The target is a FAS1 domain-containing protein from Lupinus luteus: MKNQASGVIGDFNKAQQDAGITIFVPRDAAFARLPQSLKIQSLPADKKALVIEYHAIHSYYGADILKILVNPFEPTLATEVTNATSFRFSIAQFKGYVVIHTGIGKRSVVMETIYDRKPLAIYSVSDVLLPRDIFQ

The starting binder is a nanobody, numbered sequentially along its chain: EVQLQASGGGLVQAGGSLRLSCAASRSILNFILMGWYRQAPGKQRELVASILPSGFAFYPDSVKGRFAISRDNAENTVYLQMNSLKPEDTAVYYCNTFAFGLREFWGQGTQVTVSS

Predicted structure:
Amino acid sequence: MKNQASGVIGDFNKAQQDAGITIFVPRDAAFARLPQSLKIQSLPADKKALVIEYHAIHSYYGADILKILVNPFEPTLATEVTNATSFRFSIAQFKGYVVIHTGIGKRSVVMETIYDRKPLAIYSVSDVLLPRDIFQ
Amino acid sequence: EVQLQASGGGLVQAGGSLRLSCAASRSILNFILMGWYRQAPGKQRELVASILPSGFAFYPDSVKGRFAISRDNAENTVYLQMNSLKPEDTAVYYCNTFAFGLREFWGQGTQVTVSS
């Protein structure tokens, strides 16, 4: 739905700028646990960029919102640069923690709030988010 | 280790423009974010603009519509075009990058002073 000047929703760029961004950053230990076949650094540059963008959501989720967020098909920035159905993940709560599941490996646990000031939120996560779109 | 070199600050009248540059010592395609923060004396450092590898950019409301971040992957450089500058934009501006493993790298600041 895009219509600048009309004022209906505003243009696509304005809506994206107002939405903010949430980024999940794996710790160094998460990378040490990856099997050789899942090492991101050996990927072609275009696929490596998609894995990076899979760690970002085009919405600002401050800690209060993130703690209650439930979406089994959360779109990521990788979704936006590919198509509407790819590169999604599940986000929910388990035993008081926010958890992310990509369909590959263990659920990743959201751990620390690194930065939380609208329009940017950054959280550490326990495991690298591996999109099944690339690693399956 | 990533080295970041920020430049382009200076003194400018209100309503004027400046363009800041941040050159990185290695490819910027491998970072989650590159961006600019600013800090006025006695205040917390705050986000001004960020950009992802895809070129997606975002800004706080205080600068939206006036500032534009862009990137040149071939030169490993990120730019901040600042237009319609106001006295409240006066601060030291820092570029930074945020990489996997919670590795954060900061450039030295460049002073922007906006006079009325």

All structures here are computed, and each effect comes from comparing predicted interfaces rather than from measurement.

The first variant carries Phe56Lys, and the modelled interaction gets weaker. In the binder's CDR2, Phe56 lies against target Gln16, Ile21, His58 and Leu77. Lysine keeps only the His58 contact, and nearby binder Phe58 loses target Leu120. A broad ring probably covers this partly nonpolar surface better than a slender, charged chain. The starting design remains the parent, the best design so far, on which the next variant is built.

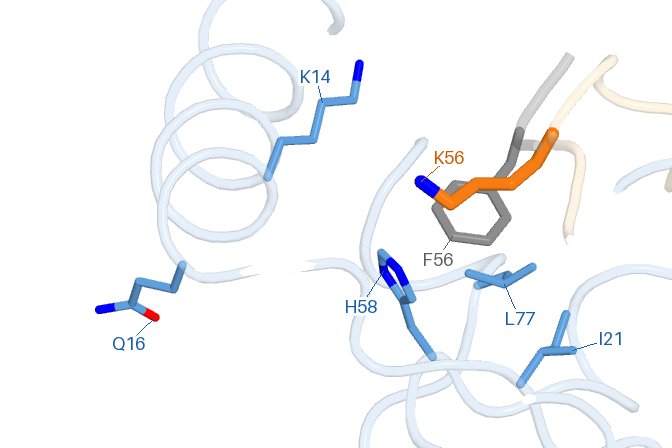
Phe56Lys, with the old side chain gray, the new one orange, and target residues including Gln16, Ile21, His58 and Leu77 blue. Only one of the repeated predictions is pictured each time, with dashes for its possible hydrogen bonds; a bond that most other predictions lack is treated as absent in the text.

Phe100Leu+Leu102Gly, in CDR3, is predicted to be neutral and is not kept. Leu100 retains target Phe31 and Ile52 while exchanging Pro26 and His55 for Ile40 and Lys48. Gly102 gives up the leucine's packing against target Val25, Arg27, Ile114 and Ser124, and binder Gly101 loses its backbone hydrogen bond to target Pro26. The two mutations may each matter little, or their effects may cancel.

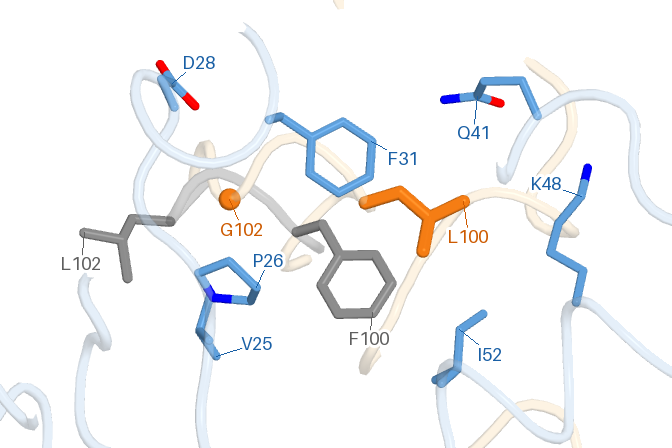
Phe100Leu+Leu102Gly beside target Val25, Pro26, Phe31, Lys48 and Ile52.

Phe98Tyr is predicted to be deleterious, so the parent stands. This CDR3 phenylalanine rests on a hydrophobic cluster formed by target Val25, Ile114 and Ile122, and tyrosine loses the Val25 contact. The added hydroxyl gains no hydrogen bond to the target, which suggests a cost for bringing a polar group among aliphatic side chains.

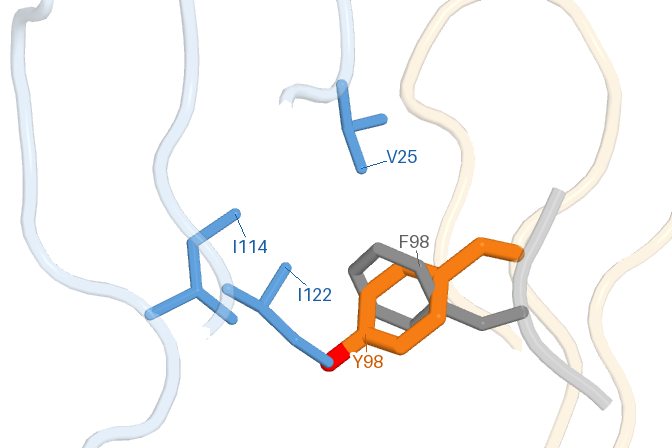
Phe98Tyr with target Val25, Ile114 and Ile122.

With Asn30Arg+Phe31Tyr in CDR1, the modelled interaction weakens, and the pair is dropped. Binder Asn30 only grazes target Lys48, and binder Phe31 has no stable partner; both replacements merely brush target Ile52. Elsewhere, the binder's framework residue Tyr37 loses its packing on target Tyr115. These contacts do not reveal which mutation is responsible.

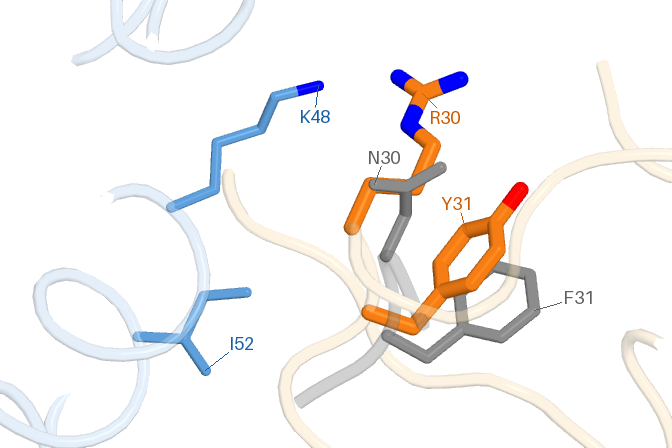
Asn30Arg+Phe31Tyr near target Lys48 and Ile52.

Phe56Ala+Phe58Arg is predicted to be severely damaging and is discarded. In the parent, these two CDR2 rings share target Ile21 and between them cover Gln16, His58, Leu77 and Leu120. The variant cannot be placed reliably on the target, so its contacts are unknown. Removing both rings at once plausibly strips away too much nonpolar surface.

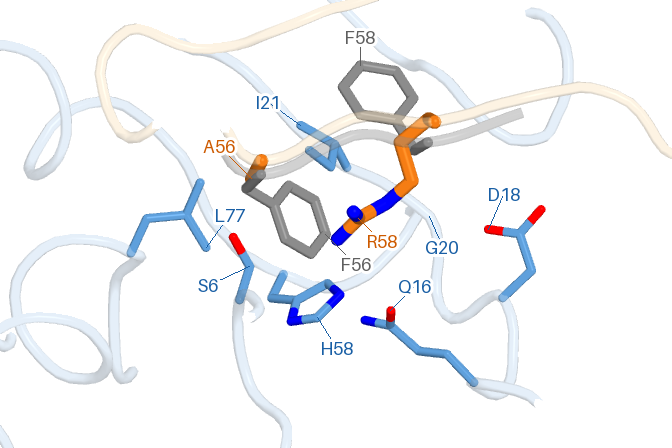
Phe56Ala+Phe58Arg with target Gln16, Gly20, Ile21, His58 and Leu77.

Leu29Ile+Leu52Ile makes the modelled interaction weaker, leaving the parent unchanged. In CDR1, position 29 loses a glancing contact with target Ile52, while in CDR2, position 52 meets target Leu77 with either side chain. Isoleucine branches closer to the backbone than leucine and may fit these loops differently, but the contacts offer little explanation.

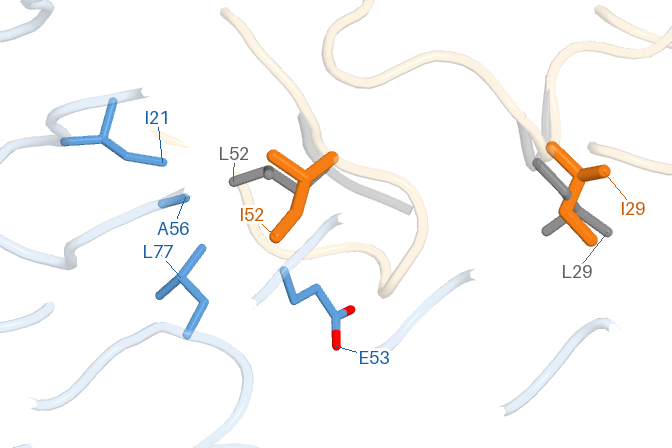
Leu29Ile+Leu52Ile with target Ile21, Glu53, Ala56 and Leu77.

Pro53Arg+Phe58Val, in CDR2, is predicted to be beneficial and becomes the parent. Where proline lay against target Ile52, Arg53 reaches target Ala49 and forms a salt bridge with Glu53. Val58 keeps target Ile21 and trades Leu120 for Gly20 and Pro119. Binder Ser54 loses a hydrogen bond to target Glu53, and binder Phe56 loses target Leu77. The new charge pair, the compact valine, or both may outweigh these losses.

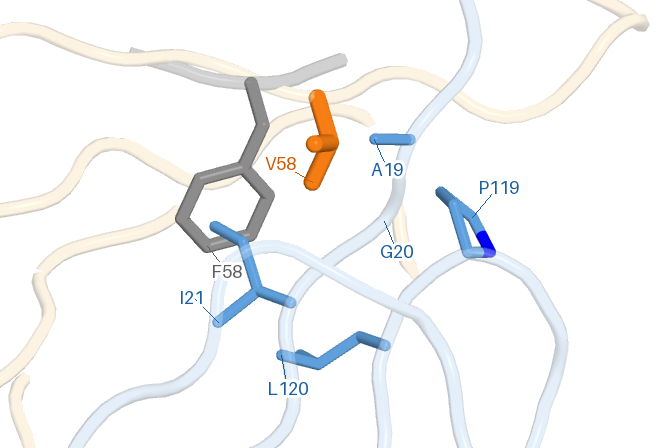
Phe58Val among target Gly20, Ile21, Pro119 and Leu120.

With Phe56Tyr+Phe100Leu, the modelled interaction gets stronger, and both mutations are carried forward. Tyr56 preserves the ring's packing on target Ile21 and His58 and adds a hydrogen bond to the Gly20 backbone. Leu100 keeps target Phe31 and Ile52 and adds His55. Binder Phe98 also gains target Ile23, and binder Leu102 forms a backbone hydrogen bond with target Pro26. A tyrosine with a polar partner is an attractive explanation, but neither mutation is tested alone.

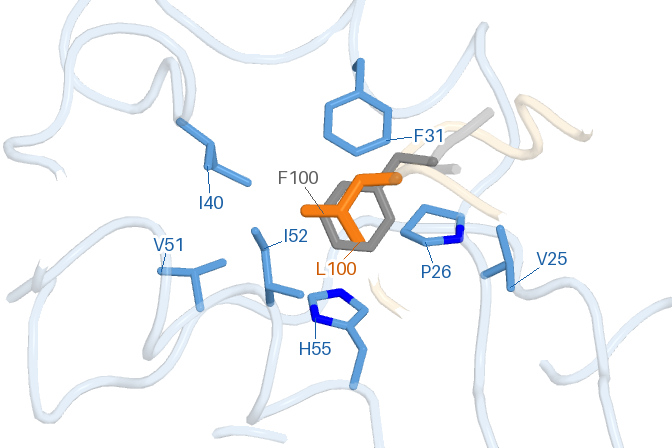
Phe100Leu among target Pro26, Phe31, Ile40, Ile52 and His55.

Gly101Ser is predicted to be tolerated, with no gain, and glycine stays. In the parent, this CDR3 residue makes backbone hydrogen bonds to target Pro26 and Asp28. Serine loses both and leans on target Phe31 instead, apparently an even exchange.

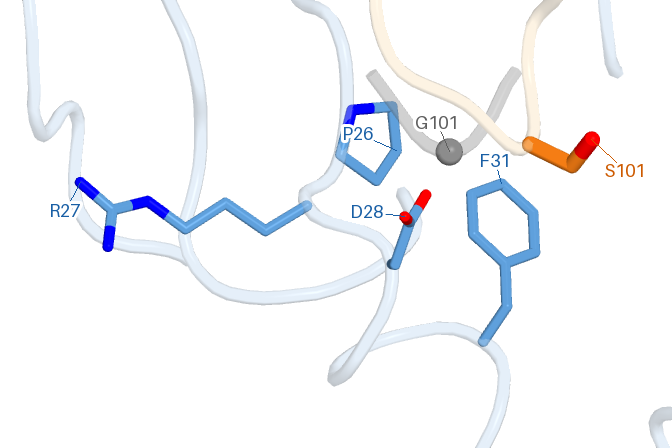
Gly101Ser beside target Pro26, Arg27, Asp28 and Phe31.

Arg53Pro+Tyr56Arg is predicted to be deleterious and is not adopted. Proline returns to target Ile52 and gives up the Glu53 salt bridge, although binder Ser54 regains hydrogen bonds to that glutamate. Arg56 loses the bond to target Gly20, but contacts Ile21 and Leu77, hydrogen-bonds to His58 and pairs with Glu80. Binder Ile32, Val58 and Phe98 all lose some packing. New polar contacts, which must compete with water, seem not to repay what is lost.

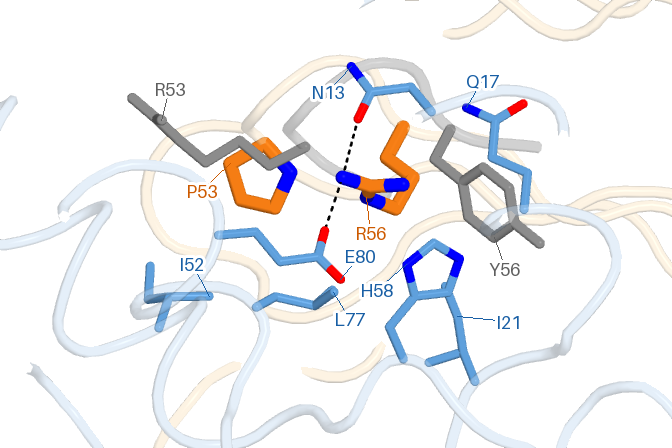
Arg53Pro+Tyr56Arg with target Ile21, Ile52, His58, Leu77 and Glu80.

Asn30Tyr leaves the modelled interaction about the same, and the parent is retained. The CDR1 asparagine scarcely reaches the target, whereas tyrosine lies along target Ala45, Lys48 and Ile52. Other contacts shift, with binder Ile32, Phe98 and Leu100 losing target Ile23, Ile114 and Phe31, respectively. Gains at the edge may therefore be offset in the hydrophobic centre.

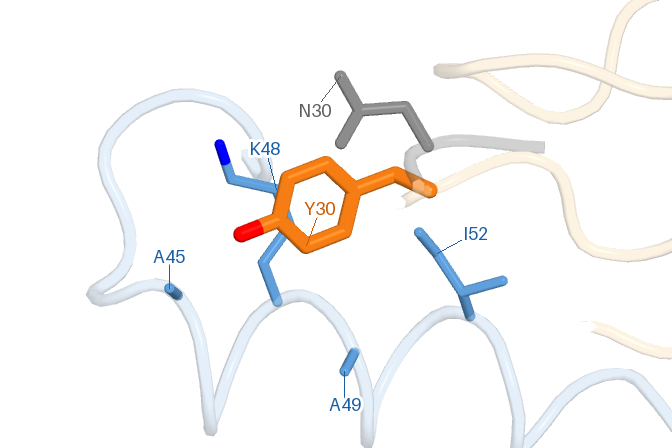
Asn30Tyr alongside target Ala45, Lys48, Ala49 and Ile52.

Ile32His is predicted to be highly damaging and is rejected. This CDR1 isoleucine spans target Ile23, Ile52 and His55, of which histidine keeps only Ile52. The salt bridge from binder Arg53 also disappears, and binder Phe98 and Leu100 lose target Ile23 and His55, respectively. A flat, polar ring seems a poor substitute for an aliphatic side chain here, with consequences across all three binding loops.

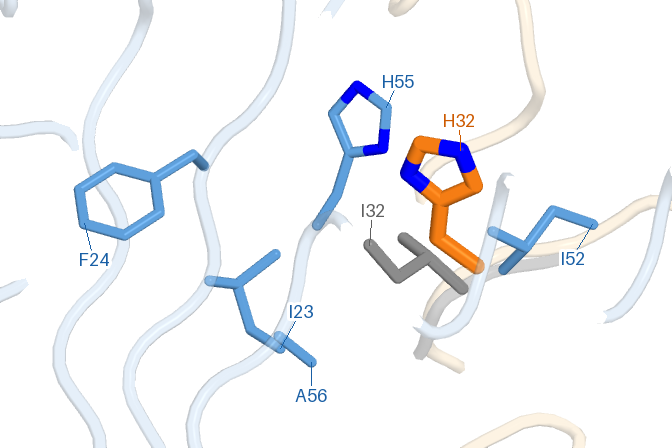
Ile32His with target Ile23, Phe24, Ile52, His55 and Ala56.

Leu102Gly, now on its own, is predicted to be advantageous and joins the parent. Leucine contacts target Val25, Arg27, Ile114 and Ser124 and bonds to the Pro26 backbone, whereas glycine only skims Val25, Pro26 and Asp28. Binder Tyr56 gains a hydrogen bond to the backbone of target Gln16, but most contact changes are losses and do not explain the result. Glycine may relieve strain in CDR3, although its earlier neutral pairing with Phe100Leu suggests that context matters.

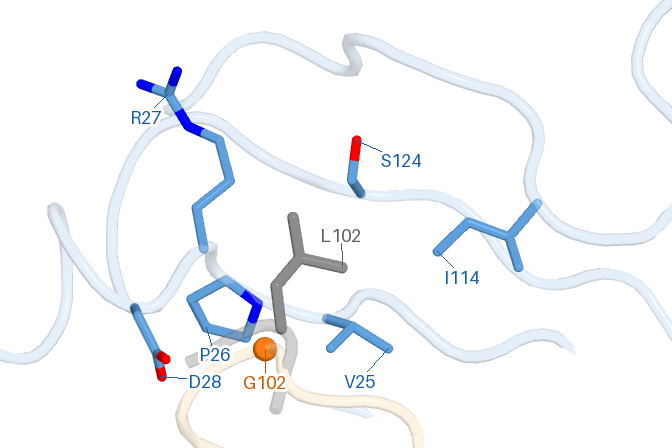
Leu102Gly near target Val25, Pro26, Arg27, Asp28, Ile114 and Ser124.

With Phe98Ile, the modelled interaction becomes weaker, so phenylalanine remains. Its ring now bridges target Ile23, Val25, Ile114 and Ile122, while isoleucine reaches only Val25 and Ile122. Taken with the tyrosine variant, this suggests that the site needs both the reach of a ring and a wholly nonpolar tip.

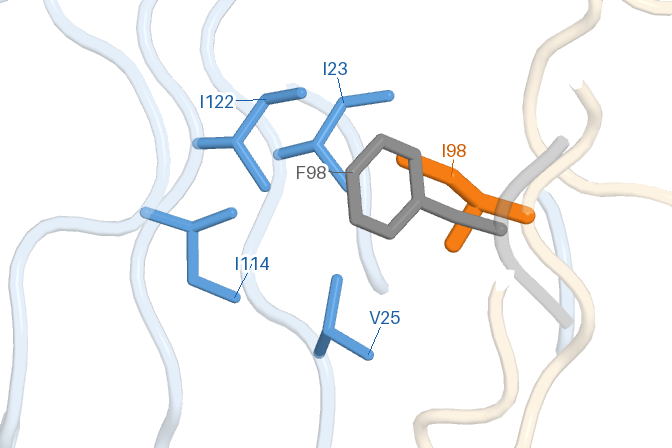
Phe98Ile among target Ile23, Val25, Ile114 and Ile122.

Val58Tyr is predicted to be strongly deleterious and is set aside. Tyrosine keeps target Gly20 and Ile21 but leaves Pro119 for His58, to which it hydrogen-bonds. Its binder neighbour Tyr56 loses its packing on target Ile21 and its bonds to the Gln16 and Gly20 backbones. The two tyrosines appear to compete for the same patch.

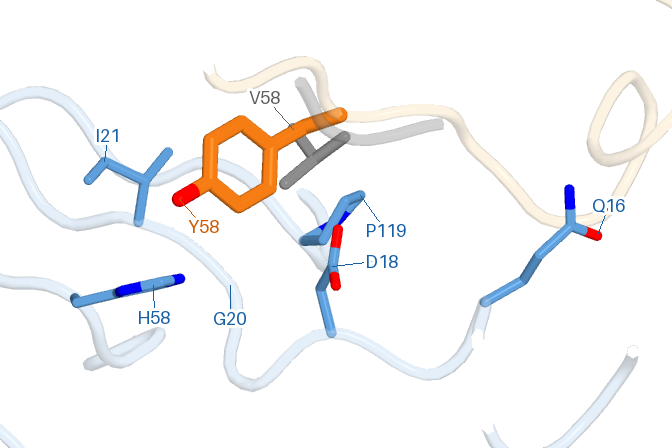
Val58Tyr with target Gln16, Gly20, Ile21, His58 and Pro119.

Leu52Ser strengthens the modelled interaction and is carried forward. The CDR2 leucine rests on target Ile21 and Leu77, which serine hardly reaches. Around it, binder Arg53 gains packing on target Ile52 while losing its salt bridge, binder Ser54 gains a backbone hydrogen bond to target Glu53, and binder Tyr56 settles against target Gly20. The smaller residue may allow the rest of the loop to sit more snugly.

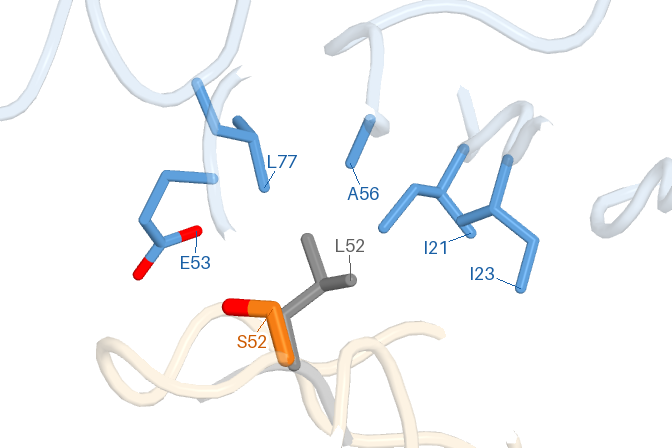
Leu52Ser near target Ile21, Ile23, Glu53, Ala56 and Leu77.

Leu29Ile+Leu100Ile is predicted to be neutral, and the parent stays. Position 29 remains at the margin of target Ile52. Ile100 keeps target Ile40, Ile52 and His55 and swaps Pro26 and Phe31 for Val51 and Val128, while binder Gly101 regains its backbone bond to target Pro26. This pocket seems to accept several hydrophobic shapes.

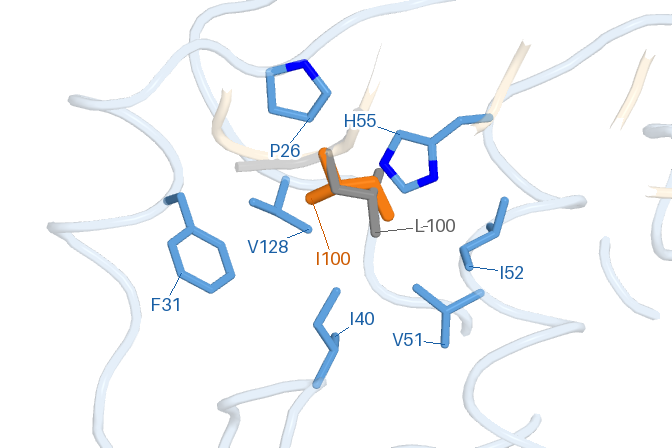
Leu100Ile among target Phe31, Ile40, Val51, Ile52, His55 and Val128.

Leu29Ile+Val58Ile is predicted to be damaging and is not kept. Position 29 again only grazes target Ile52. Ile58 retains target Gly20, Ile21 and Pro119 and adds Leu120, and binder Arg53, Tyr56 and Gly101 all gain polar contacts. These gains do not account for the outcome. Since Leu29Ile also appears in a neutral variant, the extra bulk at 58 is the likelier cause, though it is not isolated.

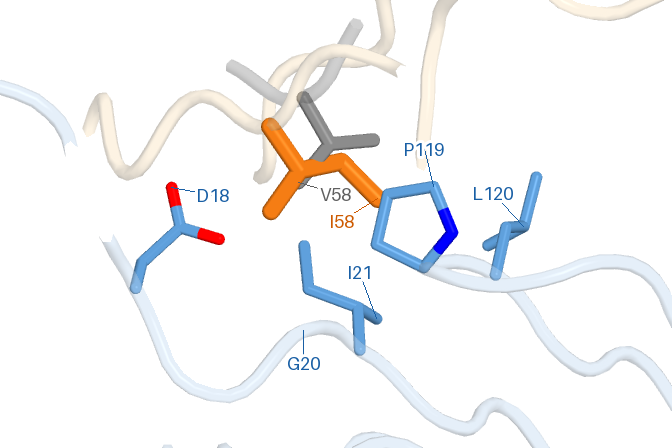
Val58Ile beside target Gly20, Ile21, Pro119 and Leu120.

The best design overall carries Leu52Ser+Pro53Arg+Phe56Tyr+Phe58Val+Phe100Leu+Leu102Gly, and its modelled interaction is far stronger than that of the starting nanobody: EVQLQASGGGLVQAGGSLRLSCAASRSILNFILMGWYRQAPGKQRELVASISRSGYAVYPDSVKGRFAISRDNAENTVYLQMNSLKPEDTAVYYCNTFALGGREFWGQGTQVTVSS

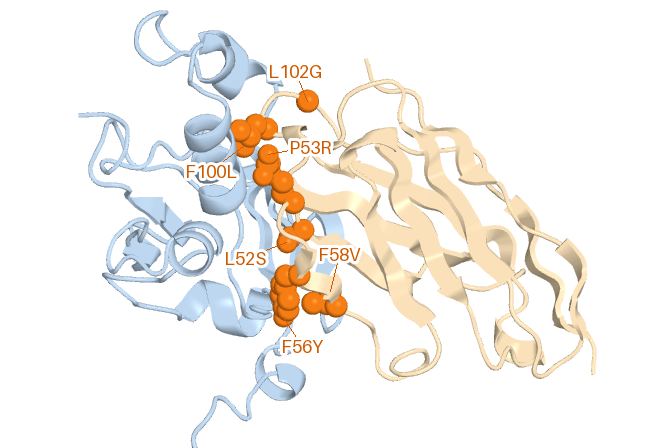
The final complex, with the target pale blue, the binder pale orange, and side chains that differ from the start as orange spheres.

The predictions favor a binder that covers this target's hydrophobic surface with closely fitted nonpolar side chains. Binder Ile32 spans target Ile23, Ile52 and His55, and binder Phe98 covers target Ile23, Val25, Ile114 and Ile122. Position 100 is more permissive, with leucine, isoleucine and phenylalanine all appearing workable. Unmutated binder residues complete the interface, although their importance is untested: Leu33 and Leu47 meet target Leu120, Tyr37 meets target Tyr115, and Glu46 pairs with target Arg117.

In CDR2, the favored arrangement is an aromatic residue at 56, where tyrosine can also hydrogen-bond to the target backbone around Gly20, next to a compact valine at 58. Arginine at 53 accompanies that valine, but its salt bridge is absent from the final model and seems dispensable. Small residues are preferred at binder positions 52 and 102, serine and glycine respectively, even though they touch the target less.

The predictions argue against histidine at binder position 32, tyrosine or isoleucine at 98, a positively charged chain in place of the ring at 56, and added bulk at 58 beside Tyr56. Extra contacts alone are a poor guide, and the predictions favor judging each side chain by how well its neighbours still fit the target.